User: My target is RelE, the toxin of a bacterial addiction module, and I have a minibinder for it.

Target sequence: MRIYFYETPGGNSPIKKFIDDLPKADQARFLEVIDEIELNGLSASRIIFKPLEGKLWEIKFNSPTSGYRALYVMIEKDLMVWLHAFNKKTQKTPKQDLDLARKRLKEVLR

Starting binder: NEEVFRAILRLLRPYARRVARATSDIEAEAILHAANEDVTELLKRAGVSEDVASRLRNRAFRIAFPELFGGEEYAEFDDDDDD

The predicted pose of the binder on its target:
Amino acid sequence: MRIYFYETPGGNSPIKKFIDDLPKADQARFLEVIDEIELNGLSASRIIFKPLEGKLWEIKFNSPTSGYRALYVMIEKDLMVWLHAFNKKTQKTPKQDLDLARKRLKEVLR
Amino acid sequence: NEEVFRAILRLLRPYARRVARATSDIEAEAILHAANEDVTELLKRAGVSEDVASRLRNRAFRIAFPELFGGEEYAEFDDDDDD
Repeated sequence: MRIYFYETPGGNSPIKKFIDDLPKADQARFLEVIDEIELNGLSASRIIFKPLEGKLWEIKFNSPTSGYRALYVMIEKDLMVWLHAFNKKTQKTPKQDLDLARKRLKEVLR
Repeated sequence: NEEVFRAILRLLRPYARRVARATSDIEAEAILHAANEDVTELLKRAGVSEDVASRLRNRAFRIAFPELFGGEEYAEFDDDDDD
């Protein structure tokens, strides 16, 4: 499994910026989650995969200090593109975050 | 909505058999992603609201793929809409 982060047309990665602004322990947890998914896919421990709509899926996981979600799409059978990452405030995916992921999904699939 | 839910379960049955036979996590993941695309088309044709579709999808996946989605943490899929 390979994981890519969504990039704007200018080459910036909102997900990298989000991670860089987190506490060091949470940054380390994100790297651990990425490594675990790349190695084990759906067998990754302490990582919840939730189907949303069409090609869009959600990853949920916890750090020592917070809960996180990443919205993703599978472009090929072994290529995962993370579209958006955010803090988990509720069990339901907030509409604002879902709409952003839908927009980025259209950009990636064009 | 009980009729739509049962239709989803019938749709997922062959996918569940394929996941049970999968020899790698990559194969199982590809099968699950294909299954969700078909479920999404079924829910679109059924014309249910997004909230109802989410609840039916998550409940059906929990039942069809208990080793992947049957844990206590996944049981809360249906409760996401209590807000």

Where does the binder sit?

Advisor: It covers a site made largely of strands, including RelE's stretch from I48 to W57 and its Y72 and M74, with loops around the edge. Every structure and effect on binding here is computed rather than measured. Each variant is compared with the baseline, meaning the best design so far.

User: How does Y74E affect the binder's recognition of the target?

Advisor: Predicted recognition suffers badly. Binder Y74, in helix 5, rests against target I48 and hydrogen-bonds to the backbone of target F49. With glutamate, no reliable binding pose emerges, perhaps because a shorter, charged side chain cannot supply the ring's packing and reach.

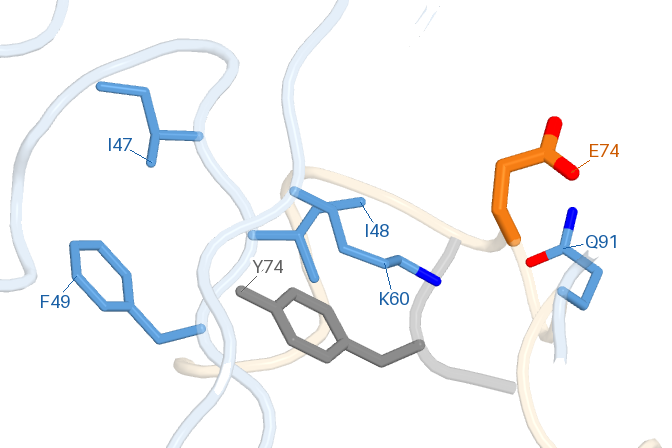
Y74E overlaid on the earlier pose, with the old side chain gray, the new one orange, and target residues including I48 and F49 blue. Dashes in these pictures mark polar contacts in a single prediction; the text goes by what most predictions agree on, which may be fewer bonds.

User: With N36H, would the complex be more or less stable?

Advisor: Much less stable, by prediction. Binder N36, in helix 2, fits against target P51 and W57 and hydrogen-bonds to the backbone of target G54. The variant cannot be placed with confidence, which suggests that a ring suits this spot less well than a small amide.

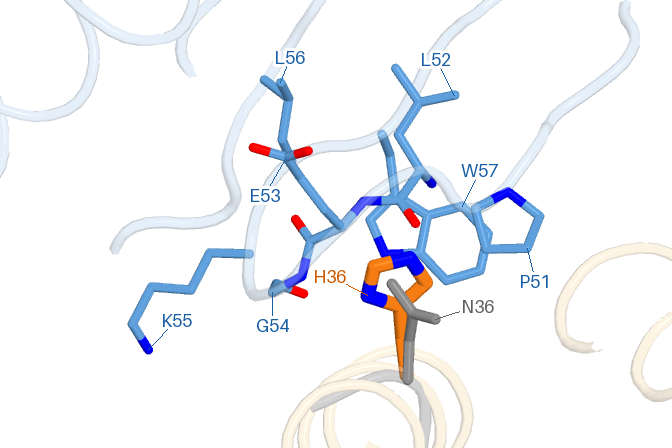
N36H overlaid on the earlier pose, near target P51, G54 and W57.

User: Suppose someone swaps in H33M. Is that an upgrade?

Advisor: No, a large predicted downgrade. Binder H33 touches target W57, Y72 and M74 and hydrogen-bonds to that tyrosine. Methionine offers neither the flat ring nor its polar nitrogens, which may be why the pose becomes uncertain.

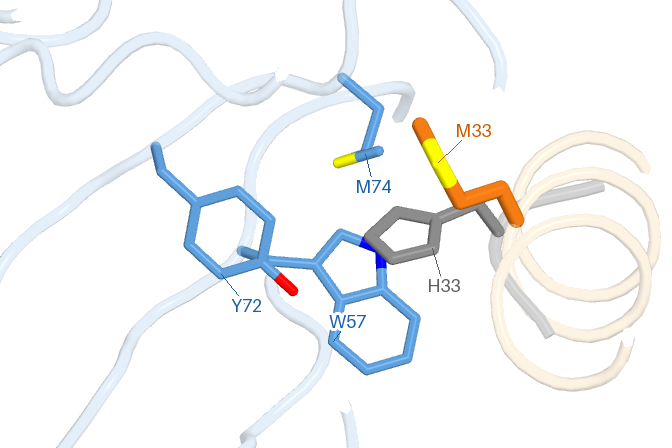
H33M overlaid on the earlier pose, beside target W57, Y72 and M74.

User: True or false: I26D, H33Y and D83S together would cost some binding.

Advisor: True, a heavy loss is predicted. Binder I26 lies against target K77 and D78, binder H33 bonds to target Y72, and the binder's terminal D83 has no steady partner. No dependable pose remains, and the blame cannot be assigned to one mutation.

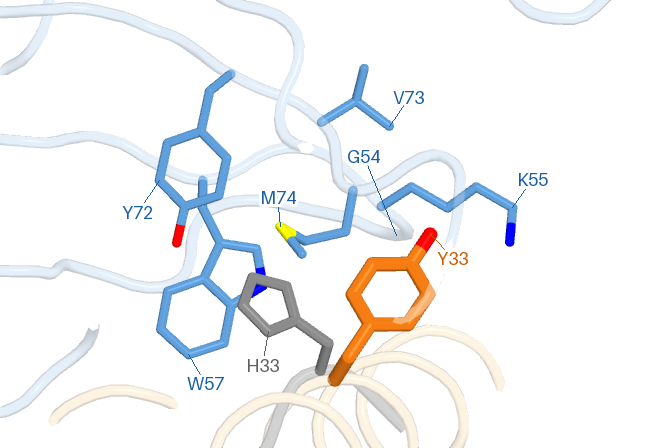
H33Y overlaid on the earlier pose, near target W57, Y72 and M74.

User: Is E29M likely to make the binder stickier?

Advisor: Yes, it is predicted to be far stickier. Binder E29, in helix 2, contacts only target L42, whereas methionine reaches target M1 and G41 too. A flexible, nonpolar chain probably suits this greasy patch better than a charge that prefers water. E29M joins the baseline.

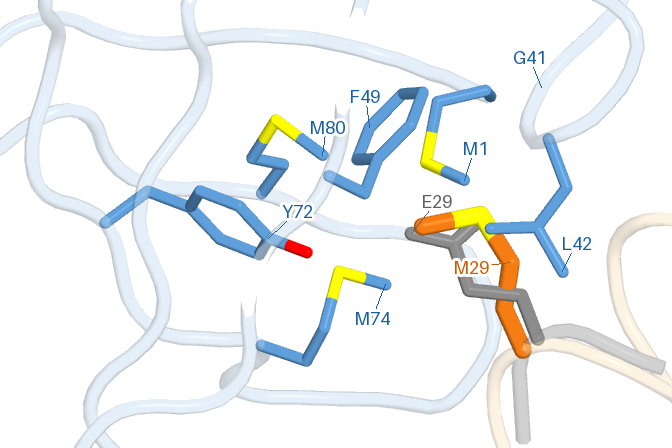
E29M beside target M1, G41 and L42.

User: What do F77W, D78Q and D83Q do to recognition?

Advisor: Predicted recognition improves. Binder F77 touches target K50 and K60, while the larger tryptophan lies along target I48, F49, K50 and P51. Binder positions 78 and 83 make little or no contact before or after. Elsewhere, binder Y74 regains its bond to the target F49 backbone, and binder D80 meets target Q91. The broader ring is a plausible cause, though it is not tested alone. All three mutations carry forward.

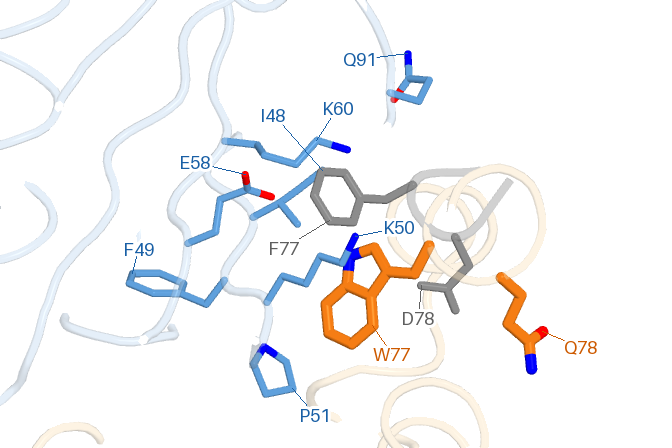
F77W and D78Q with target I48, F49, K50 and P51.

User: Would A30E, N36R and E37N make the complex more or less stable?

Advisor: Far less stable in the prediction, with no trustworthy pose. In the baseline, binder A30 only grazes target K77, but binder N36 bonds to the target backbone and binder E37 forms a salt bridge with target K55. Replacing both polar links may be too much, though the three effects cannot be separated.

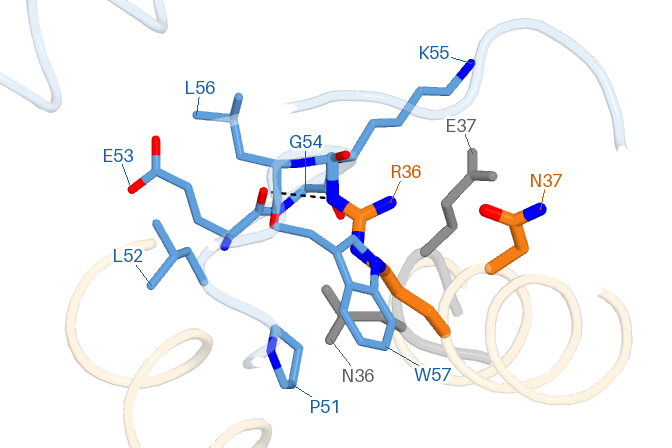
N36R and E37N near target G54, K55 and W57.

User: Would R57M be an upgrade?

Advisor: No, a steep computed downgrade. Binder R57, in helix 3, leans on target P51 and L52 and hydrogen-bonds to the latter's backbone. Methionine keeps both packing contacts but loses the bond, so arginine's polar tip appears to be what matters.

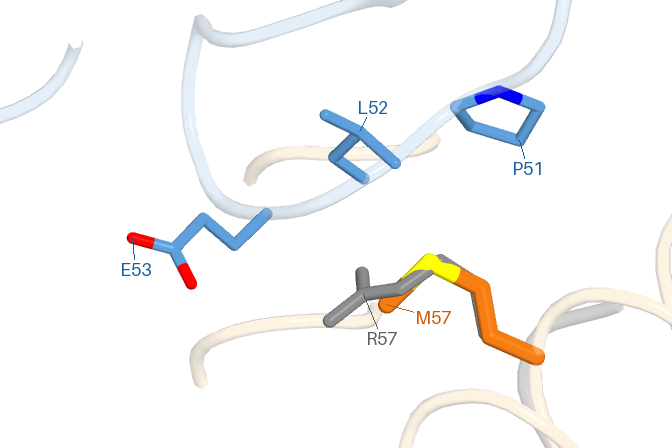
R57M beside target P51, L52 and E53.

User: True or false: T40R would weaken binding.

Advisor: True, predicted binding falls sharply. Binder T40 sits against target G54 and hydrogen-bonds to its backbone. Arginine may be too long for such a close approach, but there is no reliable pose to confirm that.

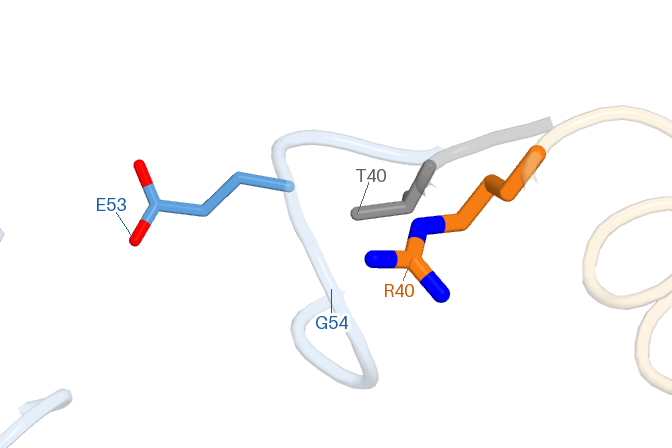
T40R next to target E53 and G54.

User: Are N36A, R57N and L68Y likely to make it stickier?

Advisor: No, it is expected to be much less sticky. Binder A36 keeps only the contact with target W57, and binder N57 scarcely reaches target P51 and L52, so both backbone hydrogen bonds vanish. Binder Y68 meets target L42 more fully than leucine does, and binder A30 settles against target K77, but these gains apparently fail to compensate.

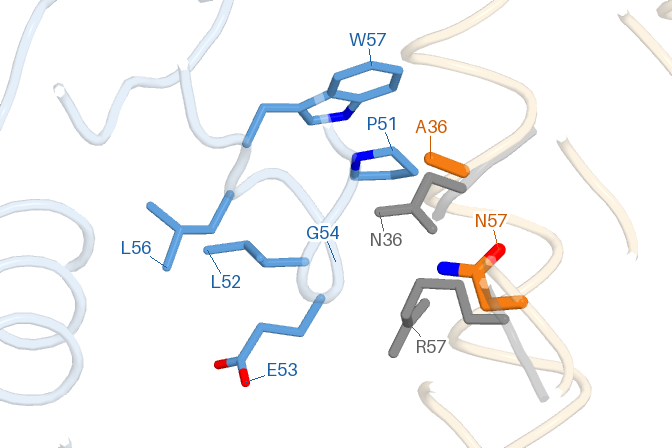
N36A and R57N with target P51, L52, G54 and W57.

User: How does N36L alone affect recognition?

Advisor: Modelled recognition suffers greatly. Leucine keeps the contacts with target P51 and W57 and adds packing along target L52, E53 and G54, yet its side chain cannot hydrogen-bond to the backbone. Touching more residues seems a poor trade for that bond.

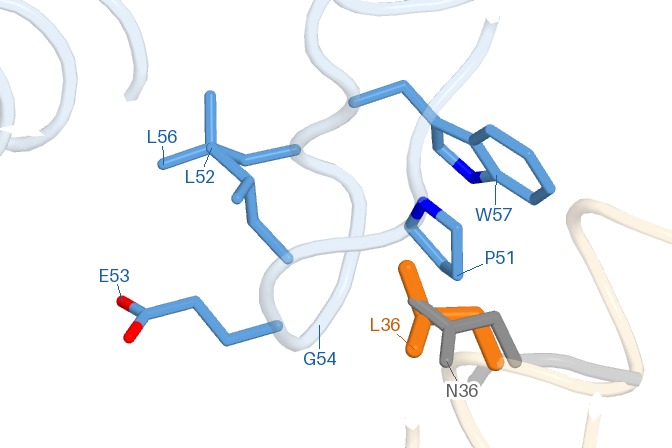
N36L among target P51, L52, E53, G54 and W57.

User: With H33W, E37Q and W77F, is the complex more or less stable?

Advisor: Much less stable, as modelled. Binder W33 touches target K55 and M74 but gives up histidine's contacts with target W57 and Y72. Binder Q37 stays against target K55 without the salt bridge, and binder F77 only skims the strand that tryptophan covers. Any of these could contribute.

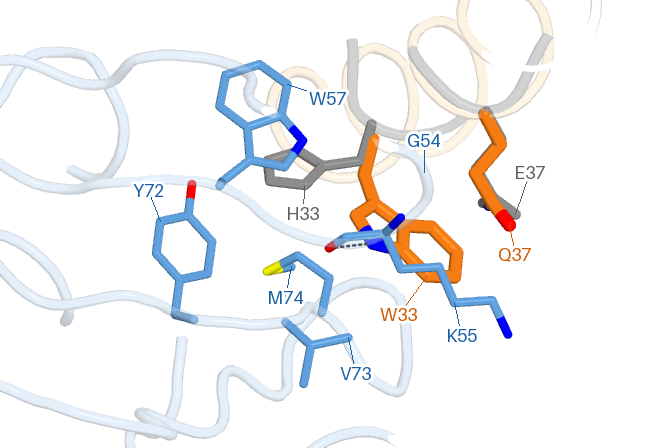
H33W and E37Q near target K55, W57, Y72 and M74.

User: Suppose F69A goes in. Is that an upgrade?

Advisor: No, a predicted downgrade. Binder F69, in helix 4, rests on target W57, while alanine makes no lasting contact. Binder D80 also loses touch with target Q91. The phenyl ring probably helps cover the target's tryptophan.

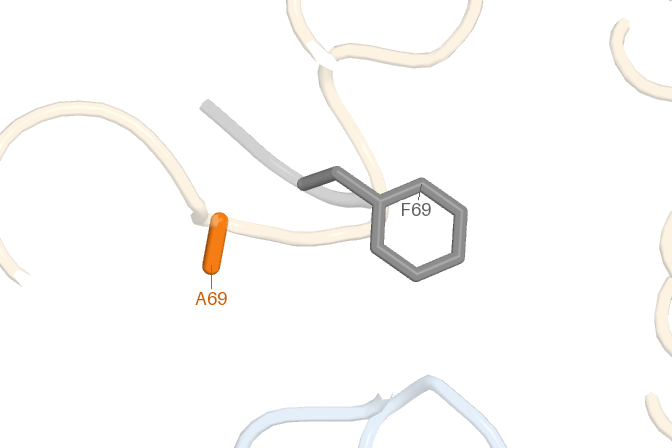
F69A, with the old binder overlaid on the new pose.

User: True or false: D80E would cost some binding.

Advisor: False; predicted binding stays about the same. This helix 5 residue trades its contact with target Q91 for one with target K92 and a salt bridge to target K50. Salt bridges exposed to water often add little, which may apply here. The baseline keeps D80.

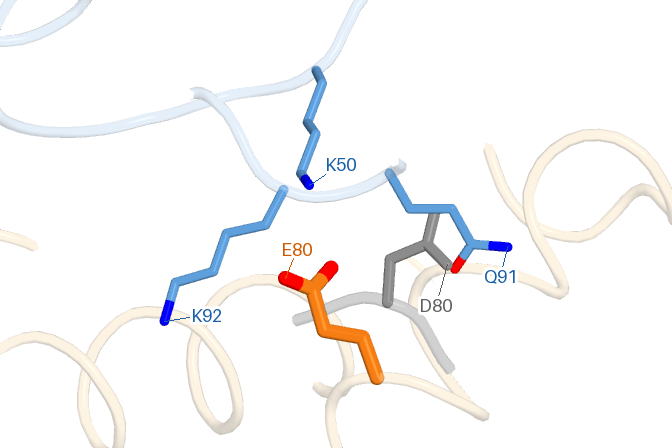
D80E with target K50, Q91 and K92.

User: Is D80Y likely to make the binder stickier?

Advisor: No, predicted stickiness is essentially unchanged. Tyrosine loses the contact with target Q91 and finds no steady replacement, suggesting that this position contributes little. The baseline stays as it is.

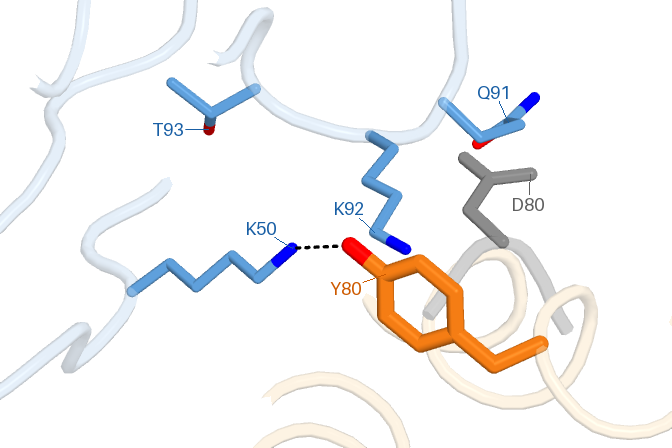
D80Y near target K50, Q91, K92 and T93.

User: What happens to recognition with E37Y, E50W and W77D?

Advisor: It is predicted to suffer. Binder Y37 lies against target G54 and K55 but forms no salt bridge, and binder W50 exchanges the bridge to target R102 for contact with target L98. Binder D77 pairs with target K60 and still touches target K50, but loses the rest of tryptophan's footprint. Each mutation's share is unclear.

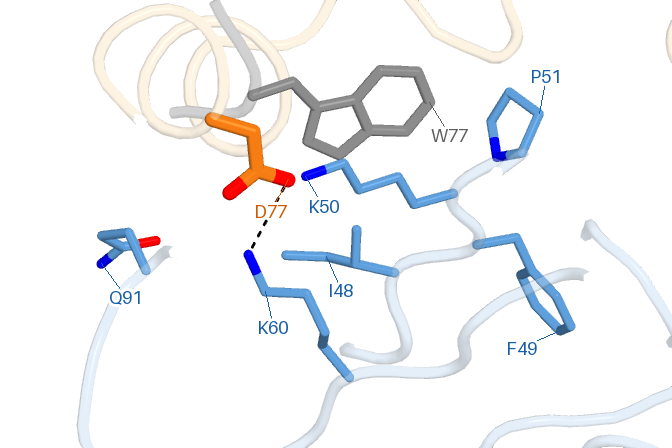
W77D beside target I48, F49, K50, P51 and K60.

User: If N36H goes into the current baseline, is the complex more or less stable?

Advisor: The prediction is again far less stable. This time histidine has a pose, hydrogen-bonding to target W57 and the target L52 backbone instead of G54, and binder H33 also bonds to that tryptophan. However, binder E50, F61 and D80 lose their contacts with target R102, W57 and Q91, respectively. Accommodating the ring seems to disturb the wider interface.

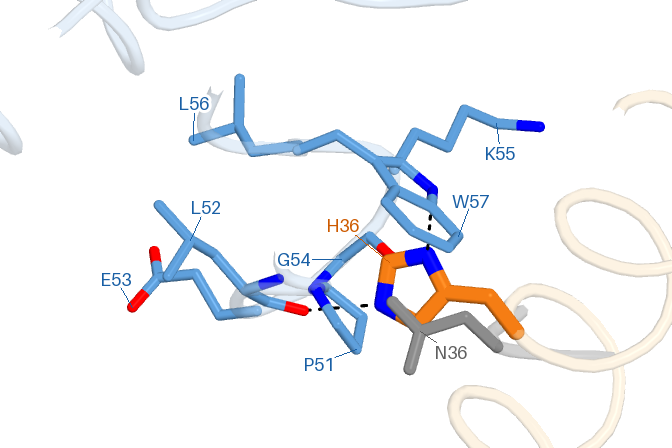
N36H among target P51, L52, G54, K55 and W57.

User: Would swapping in F61K be an upgrade?

Advisor: No, a large downgrade is expected. Binder F61, in helix 3, spans target P51 and W57, whereas lysine reaches only the proline. Binder W77 picks up a contact with target N62, but that probably cannot offset putting a charge where a ring covers nonpolar surface.

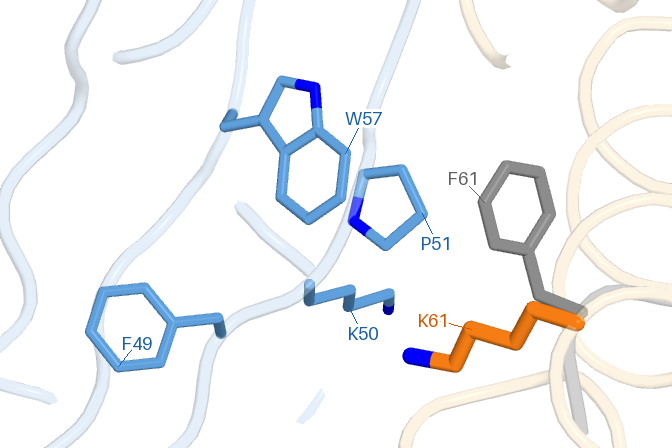
F61K near target P51 and W57.

User: True or false: A28F, N36M and F61I would cost some binding.

Advisor: True, the computed loss is large, and no convincing pose is found. Binder A28 only brushes target L42 in the baseline, while the other mutations remove the amide that bonds to target G54 and the ring over target P51 and W57. The result fits the earlier single mutations but says little about A28F itself.

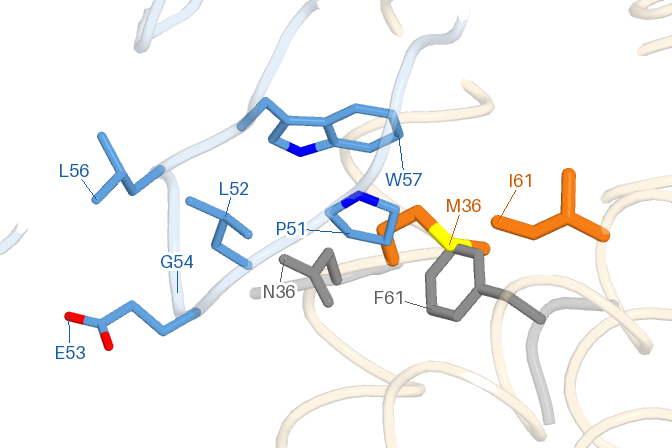
N36M and F61I with target P51, G54 and W57.

User: Which design comes out best overall?

Advisor: The one carrying E29M, F77W, D78Q and D83Q. It is predicted to bind far better than the start, and its interface is modelled with confidence.

Its sequence: NEEVFRAILRLLRPYARRVARATSDIEAMAILHAANEDVTELLKRAGVSEDVASRLRNRAFRIAFPELFGGEEYAEWQDDDDQ

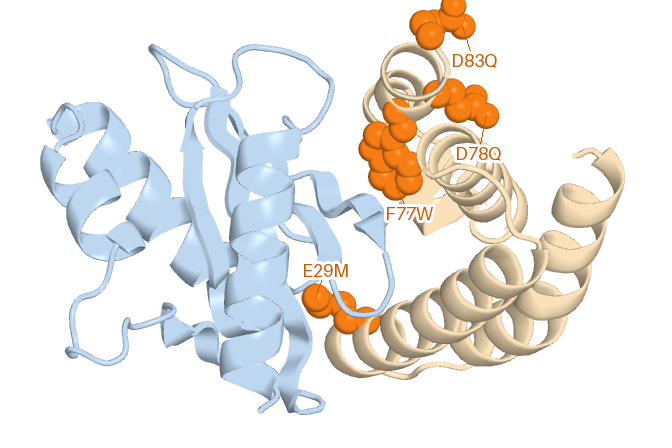
The final complex, with the target pale blue, the binder pale orange, and side chains that differ from the start as orange spheres.

User: What does this target want from a binder?

Advisor: The predictions favor side chains that hydrogen-bond to RelE's backbone: the binder's compact N36 and T40 to target G54, its long R57 to target L52, and its Y74 to target F49. They also favor histidine at binder position 33, bonded to target Y72.

Around those bonds they favor nonpolar cover, with binder M29 by target L42 and the rings of binder F61 and F69 on target W57. Binder W77 along the target's I48 to P51 strand, and binder E37 opposite target K55, also look useful, though that evidence comes only from combined mutations. Binder position 80 tolerates change without gaining from it.

The predictions argue against a charge at binder positions 29, 61 or 74, extra bulk at 36 or 40, and giving up a backbone hydrogen bond for more packing.